The target is an AraC family ligand binding domain-containing protein from Lactobacillaceae.

Target sequence: MVLFQHFGLESKPIFKHFDVTDLNYPIHLHRAFEILYVRRGQVQEQVDDHVYHINPRQFIIVFPNQIHGFDMAPNTTATIILFSPEIISAFSEQYTDQVPDNPVIFDSTPPEFEHMNNIFGIKSFLYGLCNKVVEQTRLAPRKASSQLTTIHLIIDYINNHYQEECTLKQISAAIGYDYVYLSKLFQKNDEYFIYKIFK

Starting minibinder sequence: MTEKEKYIKLFKKKAKKLLKKIIKKSKKNPKNKKFKKRVRKRLKKFLKSMLKNLKIETKEDFEDQLKDMAPVGLQFKLALDS

The predicted pose of the binder on its target:
């Protein structure tokens, strides 16, 4: 049920949600927005080059194409929400190429989905979350680093070529980076590719 | 056994078989042994947590779960091959 890698590329807008317990997921990226609301326990989540802690009555929001991954502490439950930028076009167009300075947002009202049976209910809910985001954090242009840019290219290549033979040499040739550099990047930055385990 | 239970059992079988194959192959080249041991531990932890949260109702859900796991499996394989 956890389908992170290709969200937001479908021919029609998506809105998906699931409850998870003690889930750990390595770094990845996708076009869909992602919200992780902590109901119990704690989540440690990497977003781009920063690590955040999310507690009950908080959610973290991941913007399109941000690198992210997470580990949940033992006995942690959370709700994950994935949705297309097109559903909240007023918000996503206004903040094009921007990300929150602080993606961890206080929200004492857990999400409930029983009455979201049409697009208007979904938009109402999501624009309510957008309002909480803009009230609690500034949005600013994404800061790039050469390592983060390289990691983006690697993960994007993996997402598009996982059905065929895929080696570091093929990635090197496709994205224009030296093979030795990529090999060292994997070994030195295993925290970016392999999410850290609590403890 | 329901159709849902059959797909869940099949997914678990395929995922565990893939994990064993990746881990066995990674041990043939002992370069960077400490790093690769850590990566194998993280791969096992990821698989265990993902299987705990697995929810498959239809054949389409089963196929989508395989598509989601595949790029993650490749990411671990590339790390273990480096």
């Amino acid at each position: 049920m956890v389908l992170f890698q290709h969200f937001g590329l479908e021919s029609k807008p998506i809105f998906k949600h699931f409850d998870v317990t003690d889930l750990n997921y390595p770094i990845h990226l996708h076009r869909a927005f992602e919200i992780l609301y902590v109901r119990r326990g704690q989540v440690q989540e990497q977003v781009d080059d920063h690590v955040y802690h999310i507690n009950p009555r908080q959610f973290i929001i991941v913007f399109p194409n941000q690198i992210h991954g997470f580990d949940m502490a033992p006995n942690t439950t959370a709700t994950i929400i994935l949705f297309s930028p097109e559903i909240i076009s007023a918000f996503s167009e206004q903040y094009t190429d921007q990300v929150p300075d602080n993606p961890v947002i206080f929200d004492s009202t857990p999400p409930e989905f029983e009455h979201m049976n049409n697009i208007f209910g979904i938009k109402s809910f999501l624009y309510g979350l957008c309002n909480k985001v803009v009230e609690q954090t500034r949005l600013a242009p994404r800061k790039a680093s050469s390592q983060l840019t390289t990691i983006h290219l690697i993960i994007d290549y993996i997402n598009n070529h996982y059905q065929e033979e895929c080696t570091l040499k093929q990635i090197s040739a496709a994205i224009g980076y030296d093979y030795v550099y990529l090999s060292k990047l994997f070994q030195k930055n295993d925290e970016y590719f392999i999410y850290k385990i609590f403890k | 056994m329901t159709e849902k239970e059959k797909y869940i059992k099949l997914f678990k079988k395929k995922a565990k078989k893939l994990l064993k194959k990746i881990i066995k192959k990674s041990k043939k080249n002992p370069k960077n042994k400490k790093f690769k041991k850590r990566v194998r531990k993280r791969l096992k932890k990821f698989l265990k947590s993902m299987l705990k949260n697995l929810k498959i109702e239809t054949k389409e859900d089963f196929e989508d779960q395989l598509k989601d796991m595949a790029p993650v499996g490749l990411q671990f394989k590339l790390a273990l091959d480096s």

All structures and outcomes described here are computed predictions, and none has been tested experimentally.

The first step makes the substitution Phe76Leu in helix 3 of the binder, where the phenylalanine rests against target Pro26. The modelled interface deteriorates sharply, and the starting design remains the template. Leu76 finds no consistent partner and the binder shifts position. Aromatic rings stack well on proline, and a smaller, branched side chain probably cannot reproduce that fit.

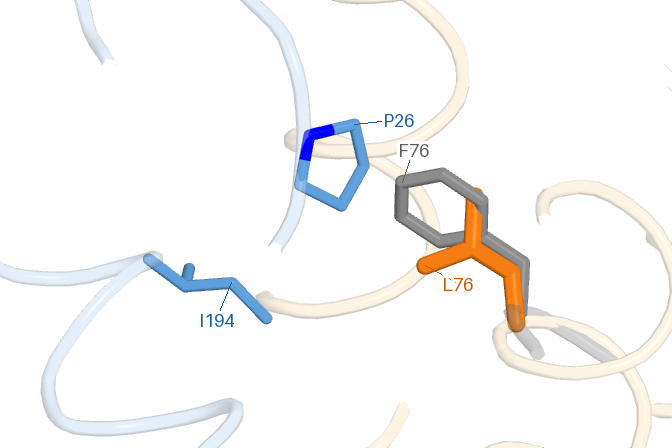
Phe76Leu with target Pro26 and Ile194, showing the old side chain in gray, the new one in orange and target residues in blue. Throughout, dashed lines are the polar contacts of just the one model drawn; the description keeps to bonds found in a majority of the models.

Phe76Gln replaces the same ring on target Pro26 with a polar amide. This is predicted to be very damaging and is not kept. Gln76 makes no lasting contact, and the binder moves, forming salt bridges to target Lys16 and Asp71 but losing packing against target Leu3, Tyr162 and Gln187. Since both an aliphatic and a polar replacement fare badly, the aromatic face itself appears to help set the pose.

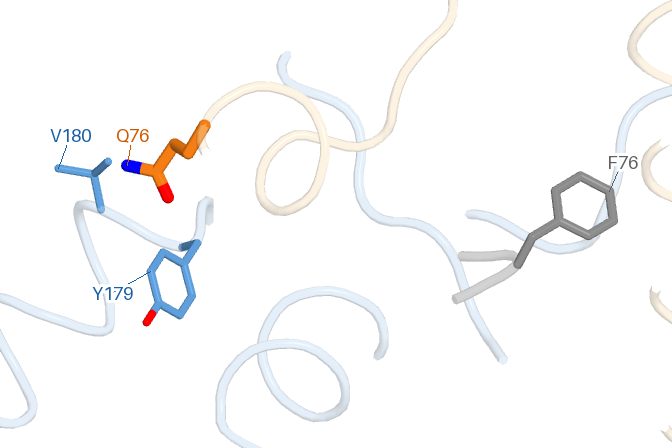
Phe76Gln with target Tyr179 and Val180, the earlier binder superimposed on the new pose.

Val72Phe enlarges a helix 3 residue that lies against target Tyr25 and Pro26. The modelled interface improves, and the variant becomes the template. Phe72 keeps both contacts and also reaches target Gln5 and His28. The ring likely fills space that valine leaves open, in a patch whose tyrosine, proline and histidine all make good partners for an aromatic group.

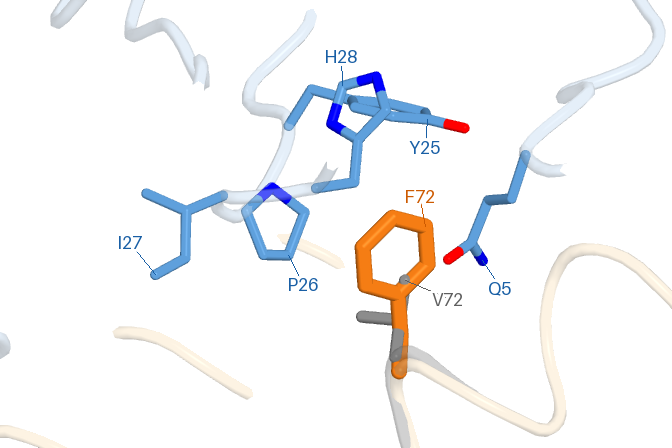
Val72Phe with target Gln5, Tyr25, Pro26, Ile27 and His28.

In helix 2 of the binder, Arg42Met removes the charge from a side chain that leans on target Ile194. The prediction is a severe deterioration, so arginine stays. Met42 turns to target Pro26 and the binder is displaced: its Phe72 leaves Pro26, while its Asp68 and Gln75 lose hydrogen bonds to the target backbone. A nonpolar side chain here may be drawn toward the proline patch, disturbing the placement of helix 3.

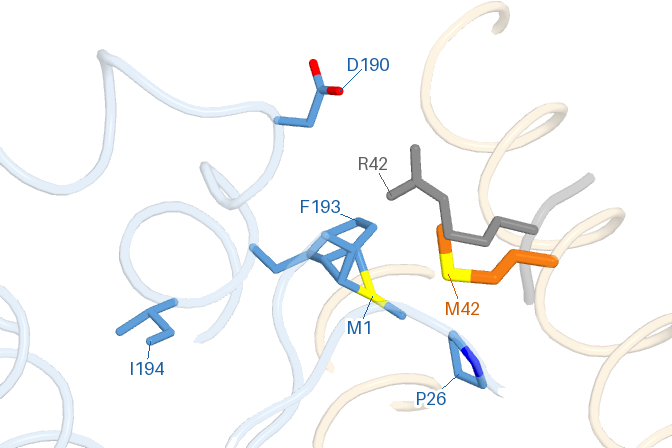
Arg42Met with target Met1, Pro26, Asp190, Phe193 and Ile194.

Leu78His alters a helix 3 residue seated among target Ile158, Thr167, Ile171 and Phe186. The substitution is predicted to be highly damaging, and the template is unchanged. His78 holds no steady contact, and in the shifted pose binder Phe35, Arg42 and Asp68 also lose interactions. A rigid, polar imidazole is probably a poor match for this largely hydrophobic pocket.

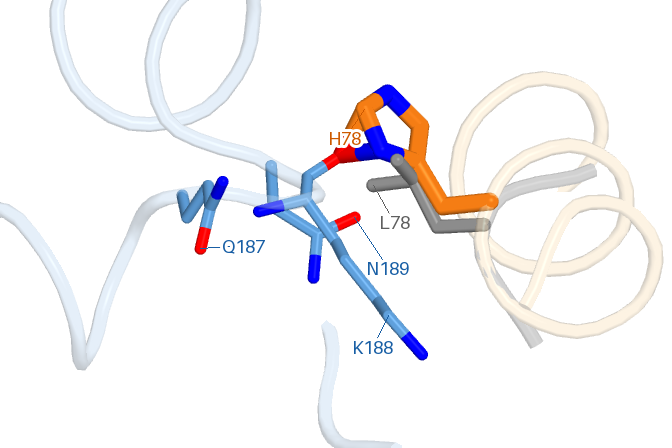
Leu78His with target Gln187, Lys188 and Asn189, the earlier binder superimposed on the new pose.

The next step, Gln65Asn, shortens a helix 3 side chain that in this template only grazes target Met1, Val2 and Leu3. It is predicted to be tolerated, but brings no gain and is not adopted. Asn65 settles against target Val2, as does binder Asp68, and binder Arg42 moves from target Ile194 to Tyr195. One light contact with the target's N-terminus seems to replace another.

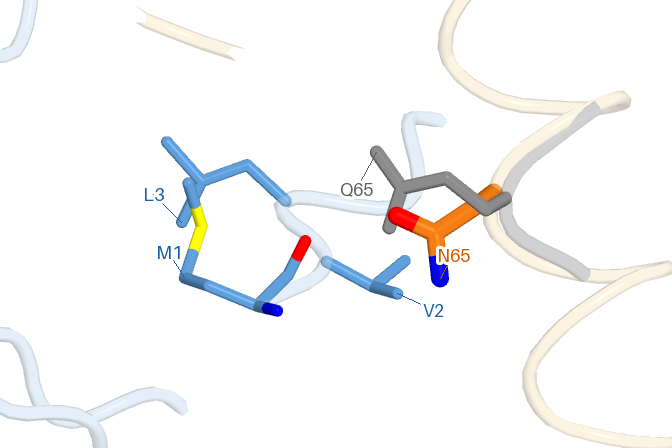
Gln65Asn with target Met1, Val2 and Leu3.

Phe35Val removes a helix 2 ring that lies across target Gln187 and Asp190. The modelled interface is essentially unchanged, and the template keeps phenylalanine. Val35 no longer engages the target, and binder Leu78 loses touch with target Ile171. The ring's partners are polar, which may be why its packing contributes little.

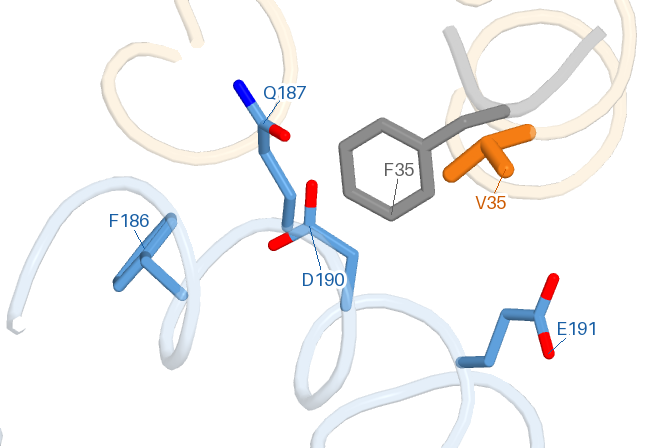
Phe35Val with target Phe186, Gln187, Asp190 and Glu191.

Binder Asn53, in helix 2, nestles against target Val20 and Leu23 and hydrogen-bonds to the backbone of target Thr21. With Asn53Met, the modelled interface deteriorates drastically, and the substitution is discarded. The variant cannot be placed reliably on the target, so its contacts are unknown. Methionine is longer and lacks the amide, and either difference could unseat the binder from this strand.

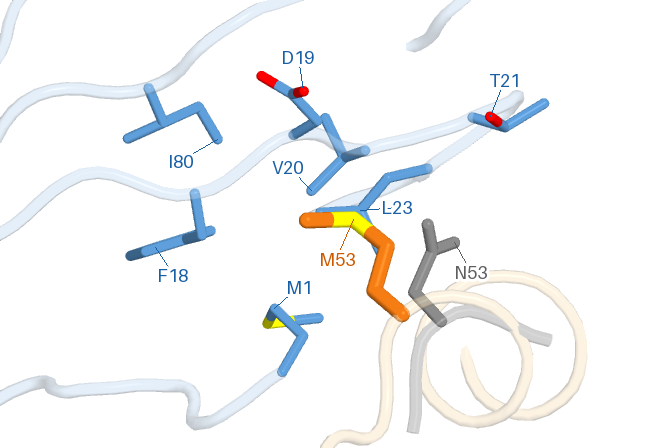
Asn53Met overlaid on the earlier design's pose, with target residues including Val20, Thr21 and Leu23.

Asn32Arg puts a long, charged side chain in the binder loop before helix 2, where asparagine just brushes target Gln187. The predicted effect is neutral, leaving the template as it is. Arg32 lies against Gln187, and binder Val39 and Arg42 pick up target Tyr195. These additions are probably too peripheral to matter.

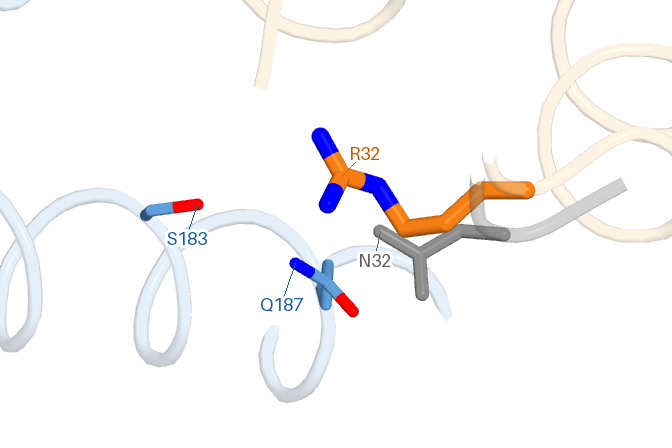
Asn32Arg with target Ser183 and Gln187.

Ala70Trp introduces a bulky indole in helix 3, at a position that touches target Tyr162. The substitution is predicted to be tolerated and is not carried forward. Trp70 contacts the same tyrosine and nothing more. Elsewhere, binder Lys52 and Gln65 gain interactions while Arg42, Phe46 and Asp68 lose some. The site apparently has room for a large ring but offers it no additional partner.

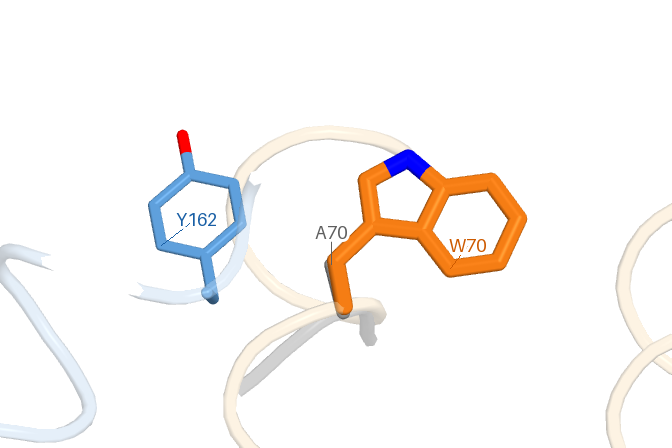
Ala70Trp with target Tyr162.

Leu80Val trims a residue near the end of binder helix 3 that has no persistent contact with the target. It is predicted to be advantageous and joins Phe72 in the template. Val80 does not engage the target either, so the contacts do not explain the gain. An indirect effect on the binder's own packing is possible.

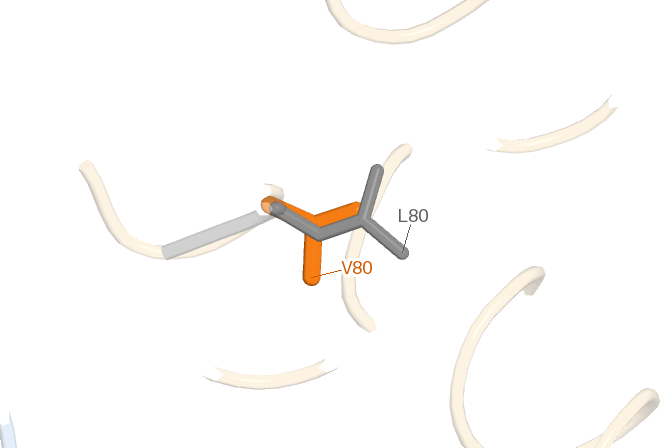
Leu80Val, with no target residue near enough to be drawn.

In the updated template, Lys77 of helix 3 forms a salt bridge with target Glu165, and Lys77Phe exchanges it for an uncharged ring. The modelled interface deteriorates markedly, so lysine is retained. Phe77 finds no partner, binder Arg42 parts from target Asp190, and binder Leu78 from target Ile171. The likely cause is the lost charge pair, since an acidic loop residue offers little to phenylalanine.

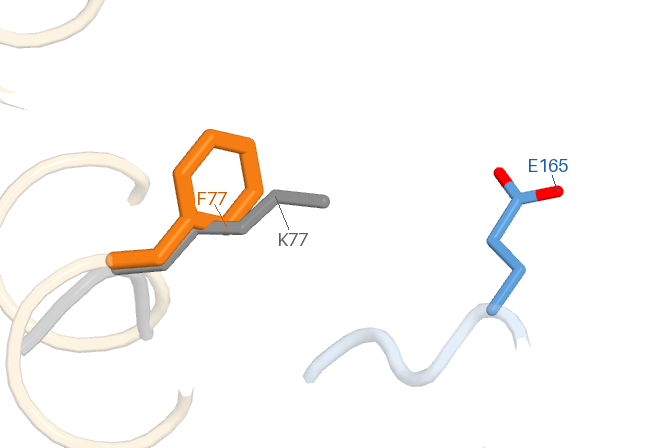
Lys77Phe with target Glu165.

Asn53Gln keeps the amide but adds a methylene to the helix 2 residue that contacts target Val20, Leu23 and the Thr21 backbone. This is predicted to be severely damaging and is dropped. As with methionine, no reliable binding arrangement emerges. An amide alone therefore seems insufficient, and the site probably requires the short reach of asparagine.

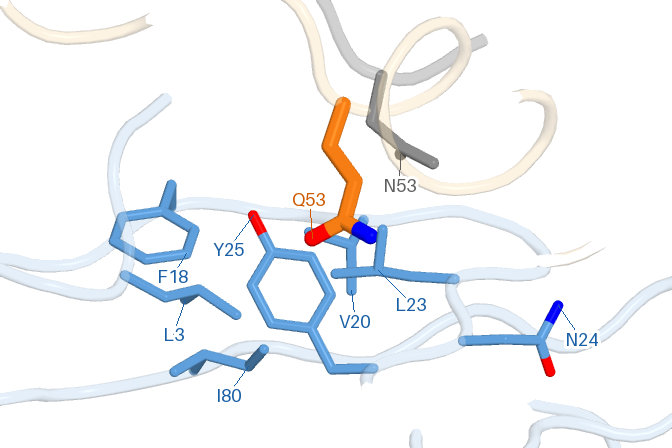
Asn53Gln overlaid on the earlier design's pose, with target residues including Val20, Leu23, Asn24 and Tyr25.

Ala79Val adds bulk in helix 3 where a methyl group meets target Phe186. A large deterioration is predicted, and alanine remains. Val79 touches both Phe186 and target Met1, but binder Asp68 loses its hydrogen bond to target Tyr25, and binder Arg42 switches from target Asp190 to Asp71. The branched side chain may be too large for this close approach, and valine also suits a helix less well than alanine.

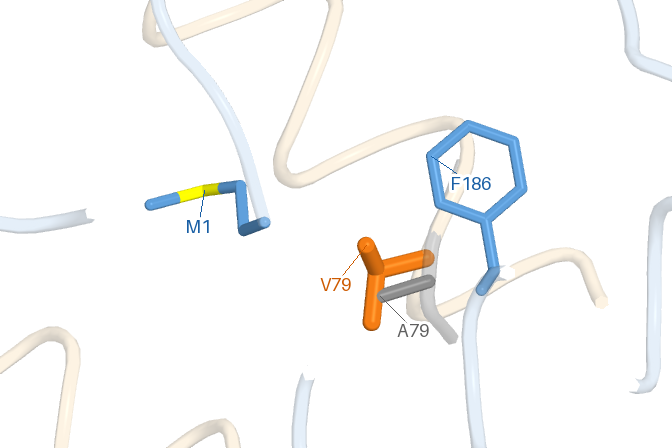
Ala79Val with target Met1 and Phe186.

Asn32Arg is now applied to the template carrying Val80, in which the loop asparagine still only skims target Gln187. Once more the modelled interface holds level, and the substitution is not adopted. Arg32 packs against Gln187 and hydrogen-bonds to it, apparently to little benefit. Binder Arg42 again trades target Asp190 for Asp71, which suggests that this exchange need not be costly in itself.

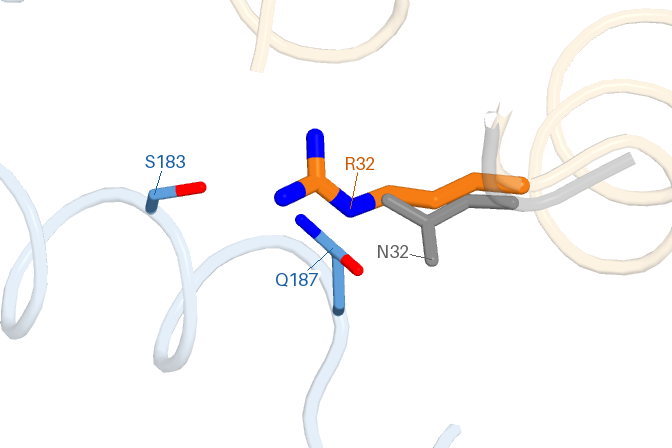
Asn32Arg in the Val80 template, with target Ser183 and Gln187.

Gln65Asn is also repeated, this time with the helix 3 glutamine hydrogen-bonded to the backbone of target Met1. Here it is predicted to be strongly damaging, and the template stands. Asn65 rests on target Val2 as before and does not make the hydrogen bond. The contrast with the earlier neutral result suggests that glutamine's extra length matters when the pose lets it use that backbone contact.

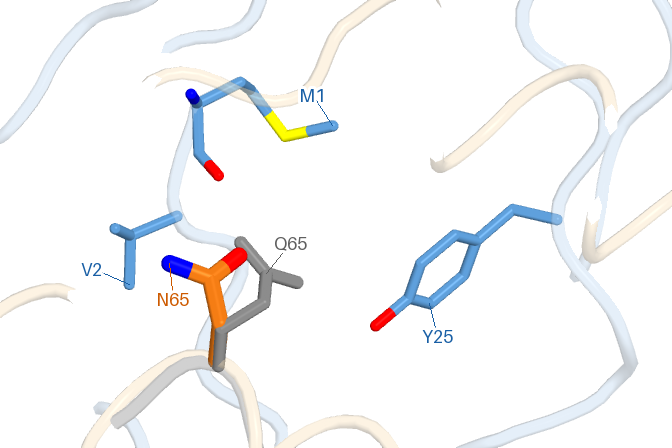
Gln65Asn with target Met1, Val2 and Tyr25.

Leu78Asn places a small amide in the helix 3 position now surrounded by target Ile158, Thr167, Leu168 and Ile171. The modelled interface deteriorates substantially, and leucine is kept. Asn78 hydrogen-bonds to the backbone of target Cys166 and touches Thr167, Leu168 and Phe186, but no longer reaches either isoleucine. Together with the histidine result, this points to a pocket that needs nonpolar bulk, for which a hydrogen bond does not compensate.

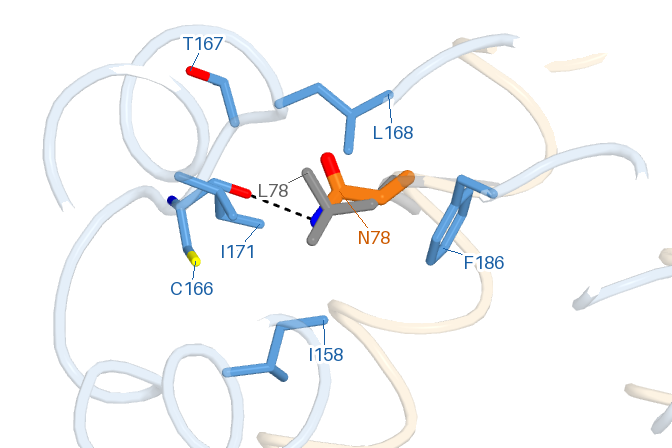
Leu78Asn with target Ile158, Cys166, Thr167, Leu168, Ile171 and Phe186.

Asp81Ser removes a charge at the end of helix 3, where the aspartate has only marginal contact with target Tyr179. It is predicted to be tolerated, without displacing the template. Ser81 stays clear of the target, binder Arg42 again moves to target Asp71, and binder Leu78 loses target Leu168. The position probably lies too far toward the rim to have much influence.

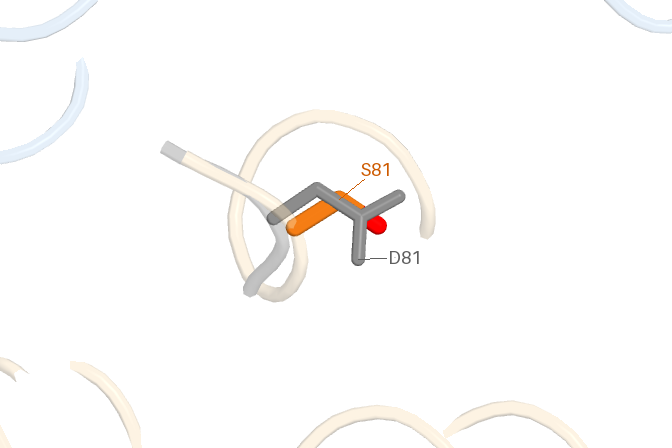
Asp81Ser, with no target residue near enough to be drawn.

The best design overall carries Val72Phe + Leu80Val. Its interface is modelled with confidence and is predicted to be much better than that of the starting design.

Final sequence: MTEKEKYIKLFKKKAKKLLKKIIKKSKKNPKNKKFKKRVRKRLKKFLKSMLKNLKIETKEDFEDQLKDMAPFGLQFKLAVDS

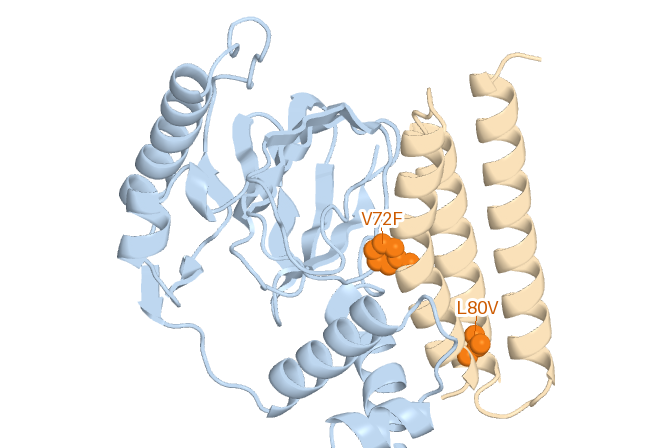
The final complex, with the target in pale blue, the binder in pale orange and the side chains that differ from the start as orange spheres.

For this target, the predictions favor an interface carried by binder helix 3 and supported by helix 2. The target loop containing Tyr25, Pro26 and His28 is best met by aromatic rings at binder positions 72 and 76. The pocket around target Ile158, Leu168 and Ile171 calls for a hydrophobic side chain such as leucine at 78, with a small alanine at 79 against target Phe186. The favored polar residues are asparagine at 53 for the backbone of target Thr21, glutamine at 65 for the backbone of target Met1, lysine at 77 opposite target Glu165, and arginine at 42 near target Asp190. Valine is preferred to leucine at 80, for reasons the contacts do not reveal.

Binder positions 32, 35, 70 and 81 accept the substitutions tried, without predicted gain. The models argue against removing the ring at 76, placing polar groups at 78, enlarging 53 or 79, replacing the positive charge at 42 or 77 with a nonpolar group, and shortening 65 when it is hydrogen-bonded to the target backbone.